Researcher: The target is the bacterial plasmid maintenance system killer protein: MIKSFGDKETENVFYDGKSKKLPSDILSRAAKILDRINAADTTDFLRLPPSQRPHKFFGCLEGFWSISINMQWRIIFWFEESDAFDVEIVDYH

The starting design is a minibinder of 94 residues: NNFKNYKGSFAVYLLEFLFEKVEELEKYDENSVKDLKIMIKKLKEYIKELDEVYELAEKEGKASGIVKRIYKRIKSALEEQIEIYKKRIKELEN

Predicted starting complex, target first:
Amino acid sequence: MIKSFGDKETENVFYDGKSKKLPSDILSRAAKILDRINAADTTDFLRLPPSQRPHKFFGCLEGFWSISINMQWRIIFWFEESDAFDVEIVDYH
Amino acid sequence: NNFKNYKGSFAVYLLEFLFEKVEELEKYDENSVKDLKIMIKKLKEYIKELDEVYELAEKEGKASGIVKRIYKRIKSALEEQIEIYKKRIKELEN
Repeated sequence: MIKSFGDKETENVFYDGKSKKLPSDILSRAAKILDRINAADTTDFLRLPPSQRPHKFFGCLEGFWSISINMQWRIIFWFEESDAFDVEIVDYH
Repeated sequence: NNFKNYKGSFAVYLLEFLFEKVEELEKYDENSVKDLKIMIKKLKEYIKELDEVYELAEKEGKASGIVKRIYKRIKSALEEQIEIYKKRIKELEN
């Protein structure tokens, strides 16, 4: 389940499917991804960018998820034991 | 990419920071006391740079929960690695 949001706009998209600050053309897809995160339905999520290097430091970020909405927008969060924390829609470019 | 010119998320910047710094350390020999001392010095410099980035995020009101979480985890990992290398030096020097 989503336990916290990183900002108000992401919370508004999750509960209302609306935002005045985010591009309207991503809201439907963002809301669908947020619903799946809340249901812990991550079975086909592509985490981006994947690291190609298995180093001991990367273990510190094991719970971090970055899920693409499109080429510009992502949903980032910390995922632990089926709960999502600090869920935020971000501009990646 | 200079942090001051970065237009994306601070969280993404911190991830790329870690990837870049880890790659920088790979050229050093963990069985060399000389190299271990260099790596410790670099890790301390990385922590200082990391703190500066986070402080800027706080000043700009952009230190969201995920930014703070990533910052704390990266910093803890760098600090732990310094202690591992210090212990390794003692093992190599008796």

Where do the two meet?

Modeller: The site includes a largely hydrophobic helical stretch of the target, with F57, F58, C60 and L61, and strands carrying F64, I76, F77, W78 and V90. The target also offers Y92 in a loop, basic R53 and K56, and acidic D86 and E88. The binder approaches mainly with helices 1 and 3. All structures and binding outcomes here are computed predictions, not laboratory measurements.

Researcher: Each round is compared with the best design so far, the template. What does E16P do in binder helix 1?

Modeller: It is predicted to bind more weakly. E16 only grazes target Y92, yet with proline the binder has no reliable placement. Proline lacks the backbone hydrogen that a helix needs for its hydrogen bonds, so the likely cost is a distorted helix 1.

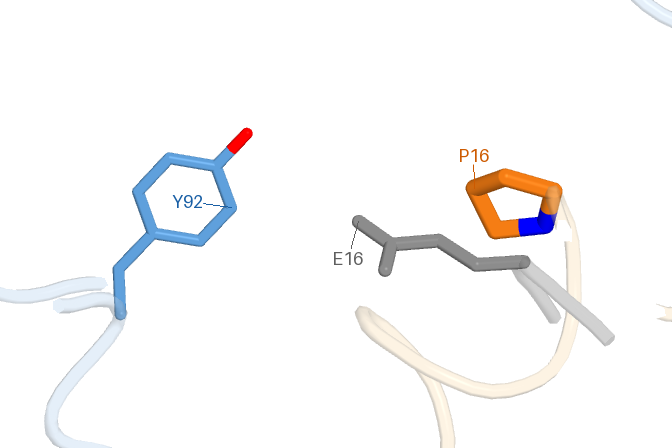
Binder E16P beside target Y92, with the old side chain gray, the new one orange and target residues blue. Each close-up shows one of several predicted models, with close polar atoms joined by dashes; the text goes by what most predictions agree on, which may be fewer bonds.

Researcher: What about F19L, in the same helix?

Modeller: Predicted binding stays about the same, so the template keeps F19. The ring rests against target S51 and F58. Leucine reaches only F58, and the salt bridge from binder E26 to target R53 also goes. A smaller hydrophobic side chain appears sufficient here.

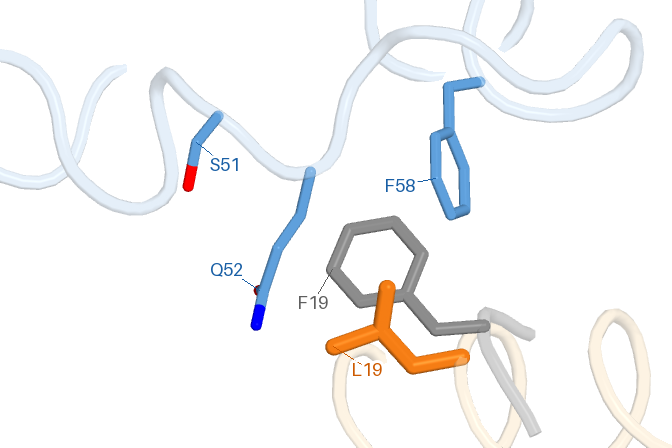
Binder F19L with target S51, Q52 and F58.

Researcher: And I66M, in helix 3?

Modeller: This design is predicted to bind more tightly and becomes the template. Isoleucine contacts target F64, I76, F77 and W78. Methionine keeps the first three and trades W78 for D86 and E88, perhaps because its longer, flexible chain follows the strand surface better. Elsewhere, binder F19, V22 and L43 gain contacts with target L61, F58 and F57, respectively.

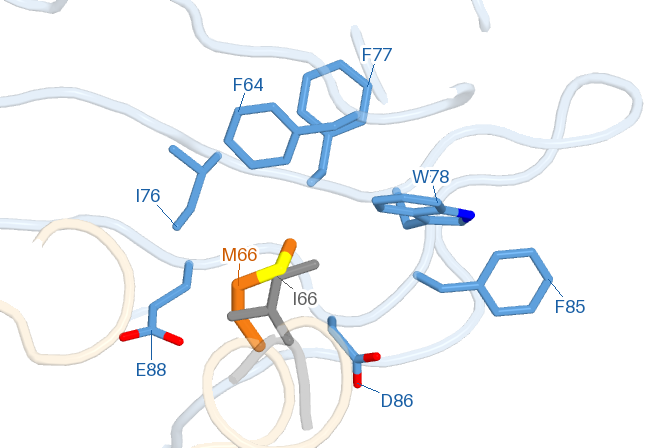
Binder I66M among target F64, I76, F77, W78, D86 and E88.

Researcher: How does L78F fare, further along that helix?

Modeller: It is expected to make little difference, and L78 stays. Both side chains lie against target F57. Pairing one aromatic ring with another seems to add nothing to the hydrophobic contact that leucine already supplies.

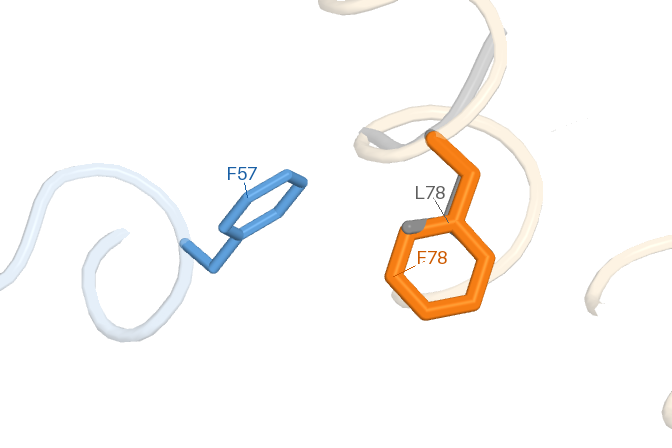
Binder L78F beside target F57.

Researcher: What happens with V22Y in helix 1?

Modeller: The change is expected to hurt badly. Valine nestles against target H55, F57 and F58, whereas tyrosine yields no dependable model of the complex. The space among those three rings probably suits a compact side chain and cannot take a large ring with a polar tip.

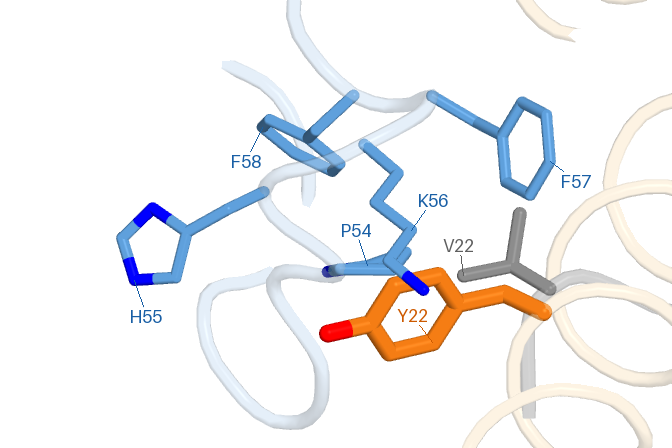
Binder V22Y with target H55, F57 and F58.

Researcher: And V12D, earlier in that helix?

Modeller: That variant is predicted to bind far more weakly. Valine covers target V90 and Y92, and with aspartate the binder's position becomes uncertain. A carboxylate pressed against this nonpolar patch would shed water without gaining a charged partner, which plausibly explains the loss.

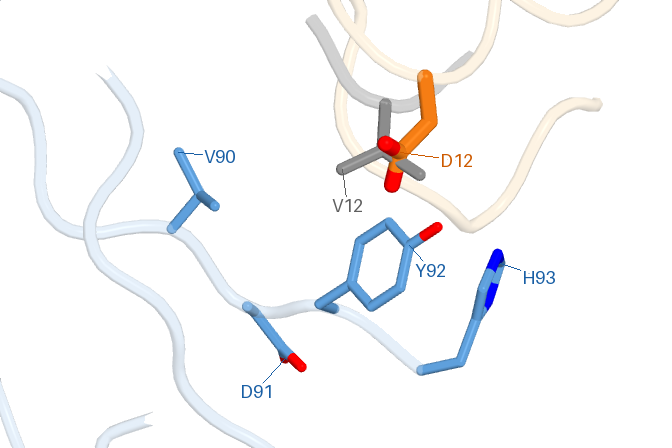
Binder V12D near target V90, D91, Y92 and H93.

Researcher: What does R69I do in helix 3?

Modeller: It is expected to hurt a great deal. Arginine does two jobs, leaning on target W78 and forming a salt bridge with target D86. No trustworthy bound arrangement emerges for isoleucine, which is shorter and uncharged and so cannot replace that bridge.

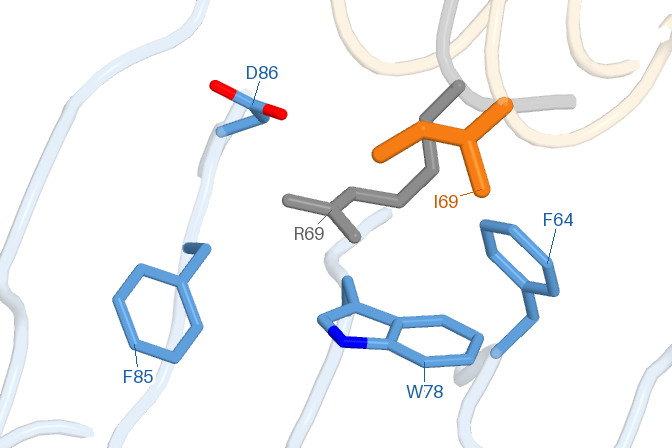
Binder R69I with target F64, W78, F85 and D86.

Researcher: How about R73W, a turn further on?

Modeller: The design is predicted to bind much more weakly. R73 touches target C60 and W78 and donates a hydrogen bond to the C60 backbone. With tryptophan, the complex cannot be modelled with confidence. Its broad, rigid ring may not fit where a flexible arginine can bend.

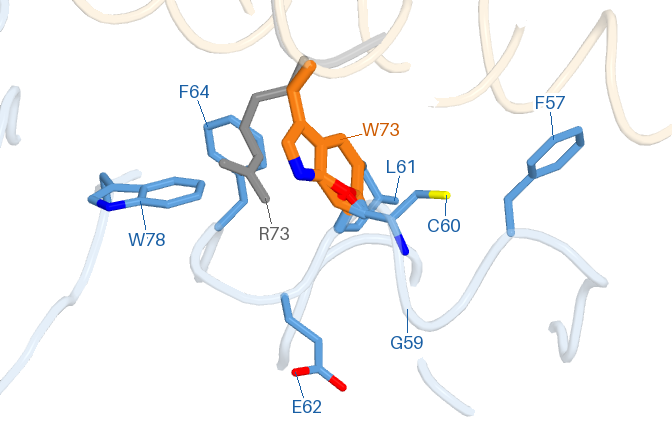
Binder R73W near target C60, L61, F64 and W78.

Researcher: Back at position 69, what comes of R69P?

Modeller: It is expected to hurt severely. No reliable interface takes the place of arginine's contacts with target W78 and D86. Proline removes the charge and the reach, and it may disturb helix 3 as well.

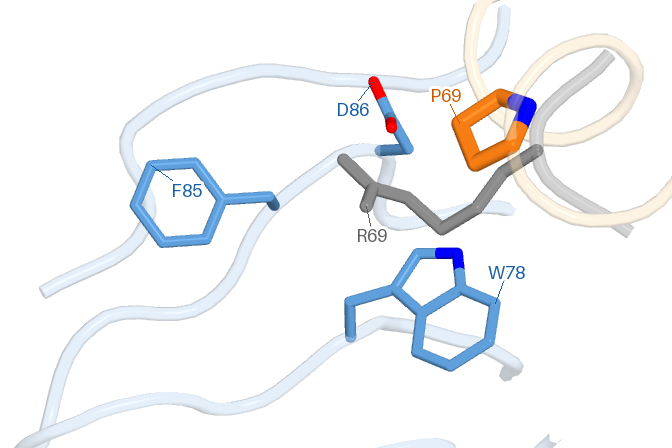
Binder R69P with target W78, F85 and D86.

Researcher: And an aromatic residue there, R69F?

Modeller: This one is predicted to bind more weakly, though the drop is smaller than with isoleucine or proline. A ring could in principle lie against target W78, but it cannot pair with the charge of target D86. The binder's placement is too uncertain to explain the milder loss.

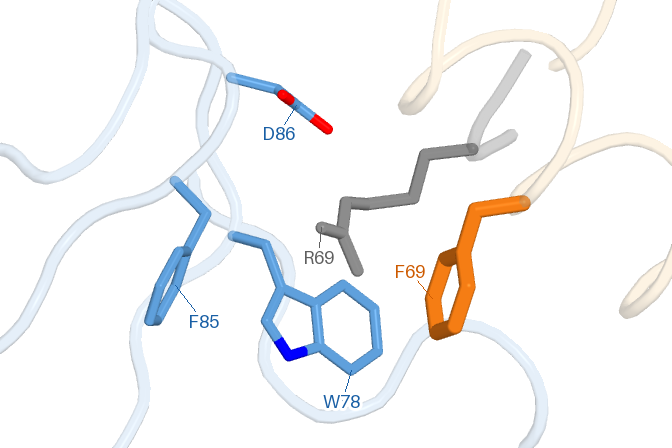
Binder R69F beside target W78, F85 and D86.

Researcher: What about R69L?

Modeller: Leucine is expected to hurt greatly, so R69 remains. Again the bound position is unresolved. Leucine is comfortable in helices, which makes backbone disruption an unlikely common cause at this position. All four replacements give up the salt bridge to target D86, and that is the simplest inference.

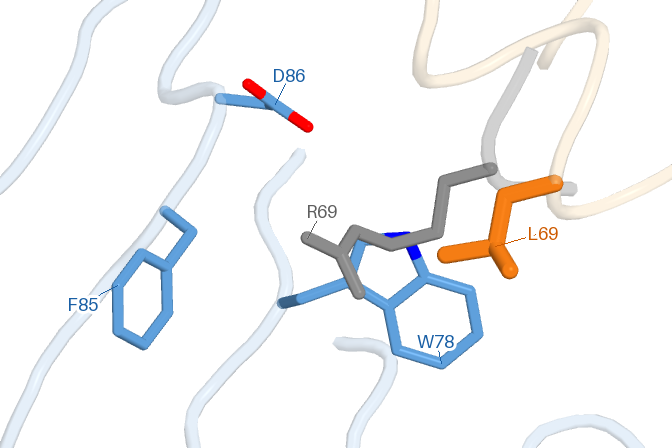
Binder R69L near target W78, F85 and D86.

Researcher: How does the round with A77L, also in helix 3, go?

Modeller: The variant is predicted to bind more weakly. Alanine touches target C60, and leucine adds target F57. However, binder L43 and L78 both lose F57, while binder M66 shifts from target E88 to W78. The larger side chain seems to gain its contact by displacing its neighbours.

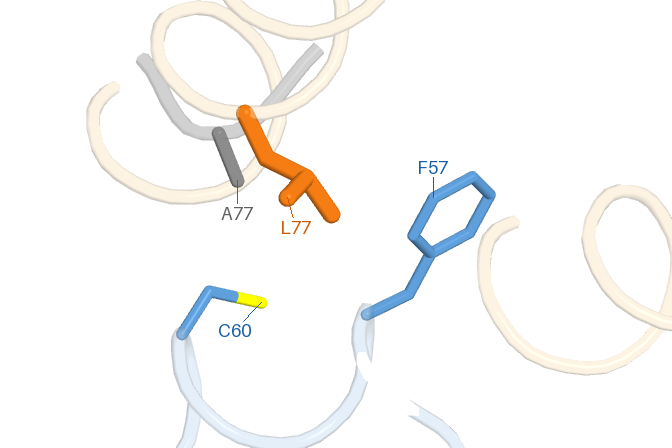
Binder A77L with target F57 and C60.

Researcher: And Q81H, a turn beyond it?

Modeller: Predicted binding is essentially unchanged, and the template keeps Q81. Histidine lies against target K56 and F57 just as glutamine does, although binder M66 loses touch with target E88. Either polar side chain appears to suit this spot.

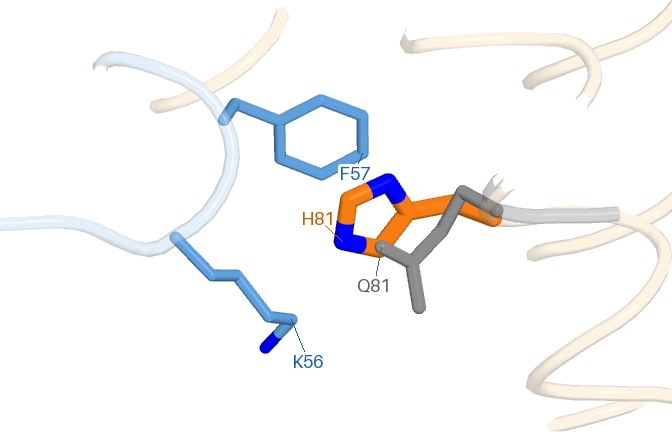
Binder Q81H beside target K56 and F57.

Researcher: What does G65K do at the start of helix 3?

Modeller: It is expected to be roughly neutral and is not carried forward. Glycine makes a backbone-to-backbone hydrogen bond with target G6. Lysine instead rests on target D86, without a salt bridge, and binder M66 loses its contact with target E88. The gain and the losses may cancel.

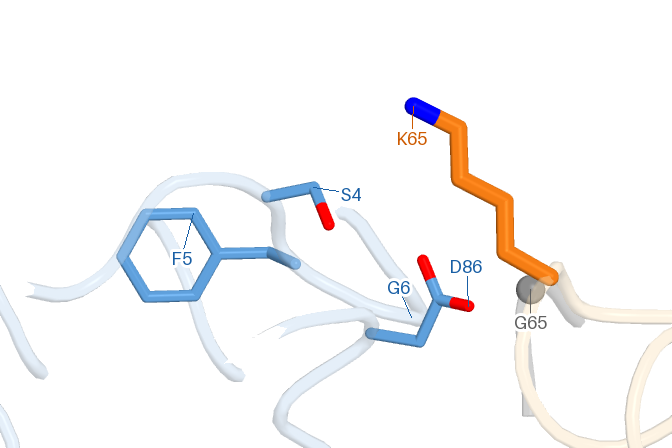
Binder G65K near target S4, F5, G6 and D86.

Researcher: Returning to position 78, what about L78R?

Modeller: It is predicted to bind far more weakly. Leucine sits against target F57, while arginine leaves the complex poorly defined. Since phenylalanine is tolerated here, the trouble is more likely a charge in a hydrophobic setting than size alone.

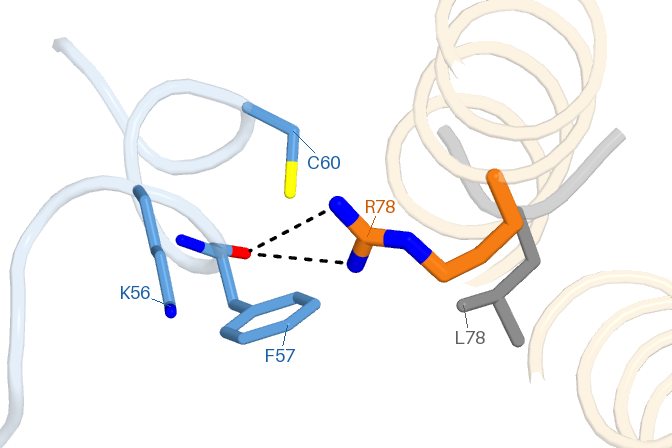
Binder L78R with target K56, F57 and C60.

Researcher: And at position 73, R73V?

Modeller: The change is expected to help, and it joins M66 in the template. Valine gives up arginine's hydrogen bond to the target C60 backbone and its contact with target W78, but stays against C60 and picks up target F64. Binder L43 also loosens from target F57. Taken with the tryptophan result, this suggests that a compact hydrophobic group fits the patch well enough to outweigh a lost hydrogen bond.

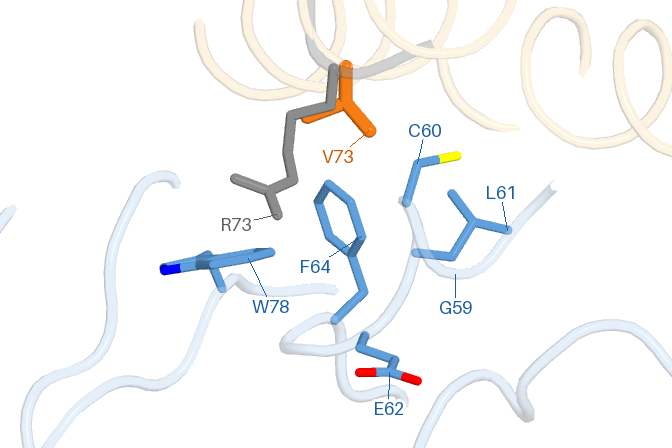
Binder R73V among target C60, L61, F64 and W78.

Researcher: How does M66L compare with that template?

Modeller: It is predicted to bind much more weakly, so M66 stays. Leucine keeps target I76, F77 and D86, adds W78 and a backbone hydrogen bond to D86, but loses F64 and E88. The hydrogen bond from binder S64 to target E88 goes too.

Contacts also shift along helix 1: binder L15 trades target L48 for F64, binder L18 loses target L61, and binder F19 gains target P50. Both branched residues, leucine and isoleucine, trail methionine, so its unbranched reach may help seat the whole binder.

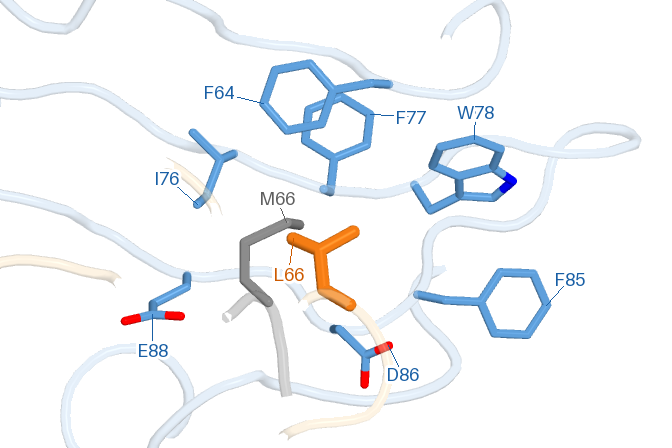
Binder M66L with target F64, I76, F77, W78, D86 and E88.

Researcher: What about its neighbour, with V67A?

Modeller: This design is predicted to bind far more tightly and becomes the template. Valine and alanine both only brush target E88, and the one new contact is elsewhere, between binder K7 and target H93. The contacts do not account for so large a gain. Alanine favors helices more than valine does and takes less room, so it may help the binder settle into its fold.

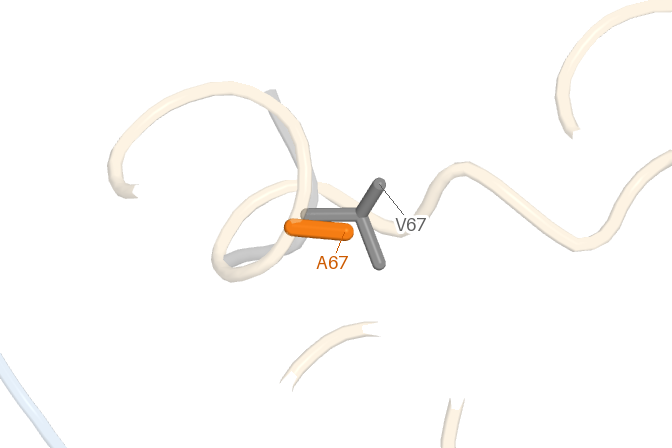
Binder V67A, with no target residue close enough to be drawn.

Researcher: And L43A, in helix 2?

Modeller: Predicted binding is about level, so the template retains L43. Leucine makes only glancing contact with target F57, and alanine has no consistent contact with the target. This side chain appears to contribute little to the interface.

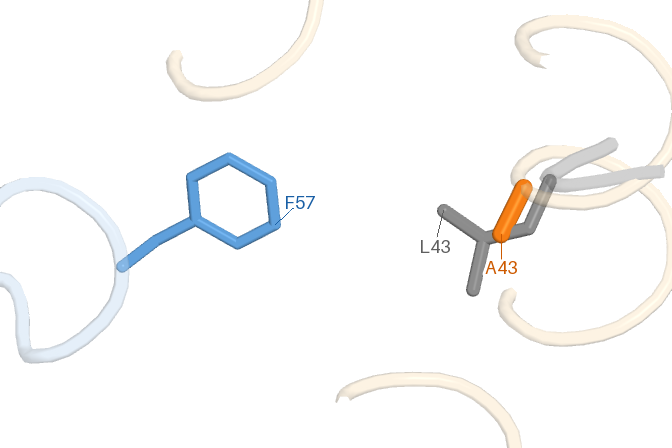
Binder L43A beside target F57.

Researcher: Which design ranks highest overall?

Modeller: The one carrying I66M, V67A and R73V. It is predicted to bind far more tightly than the start, and its interface is modelled with confidence. Its sequence is: NNFKNYKGSFAVYLLEFLFEKVEELEKYDENSVKDLKIMIKKLKEYIKELDEVYELAEKEGKASGMAKRIYKVIKSALEEQIEIYKKRIKELEN

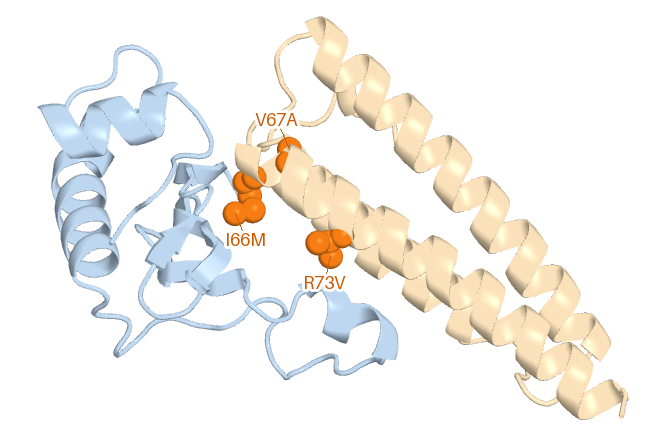
The whole final complex, with the target pale blue, the binder pale orange and the side chains that differ from the start as orange spheres.

Researcher: What does this target want from a binder?

Modeller: The predictions favor a closely fitted hydrophobic face with a well-placed charge. On binder helix 3, they prefer flexible methionine at 66, reaching target F64, I76, F77 and E88, and arginine at 69, lying on target W78 and pairing with D86. They favor small residues facing target C60, valine at 73 and alanine at 77, along with alanine at 67, which hardly meets the target. Position 78 suits leucine or phenylalanine against target F57.

On binder helix 1, they favor valine at 12 against target V90 and Y92, and valine at 22 among target H55, F57 and F58. Position 19 accepts phenylalanine or leucine against target F58. Binder positions 43, 65 and 81 each tolerate the one alternative tried.

The changes expected to hurt are a charge at 12 or 78, a large ring at 22 or 73, extra bulk at 77, a branched side chain at 66, proline within the contacting helices, and loss of the arginine at 69.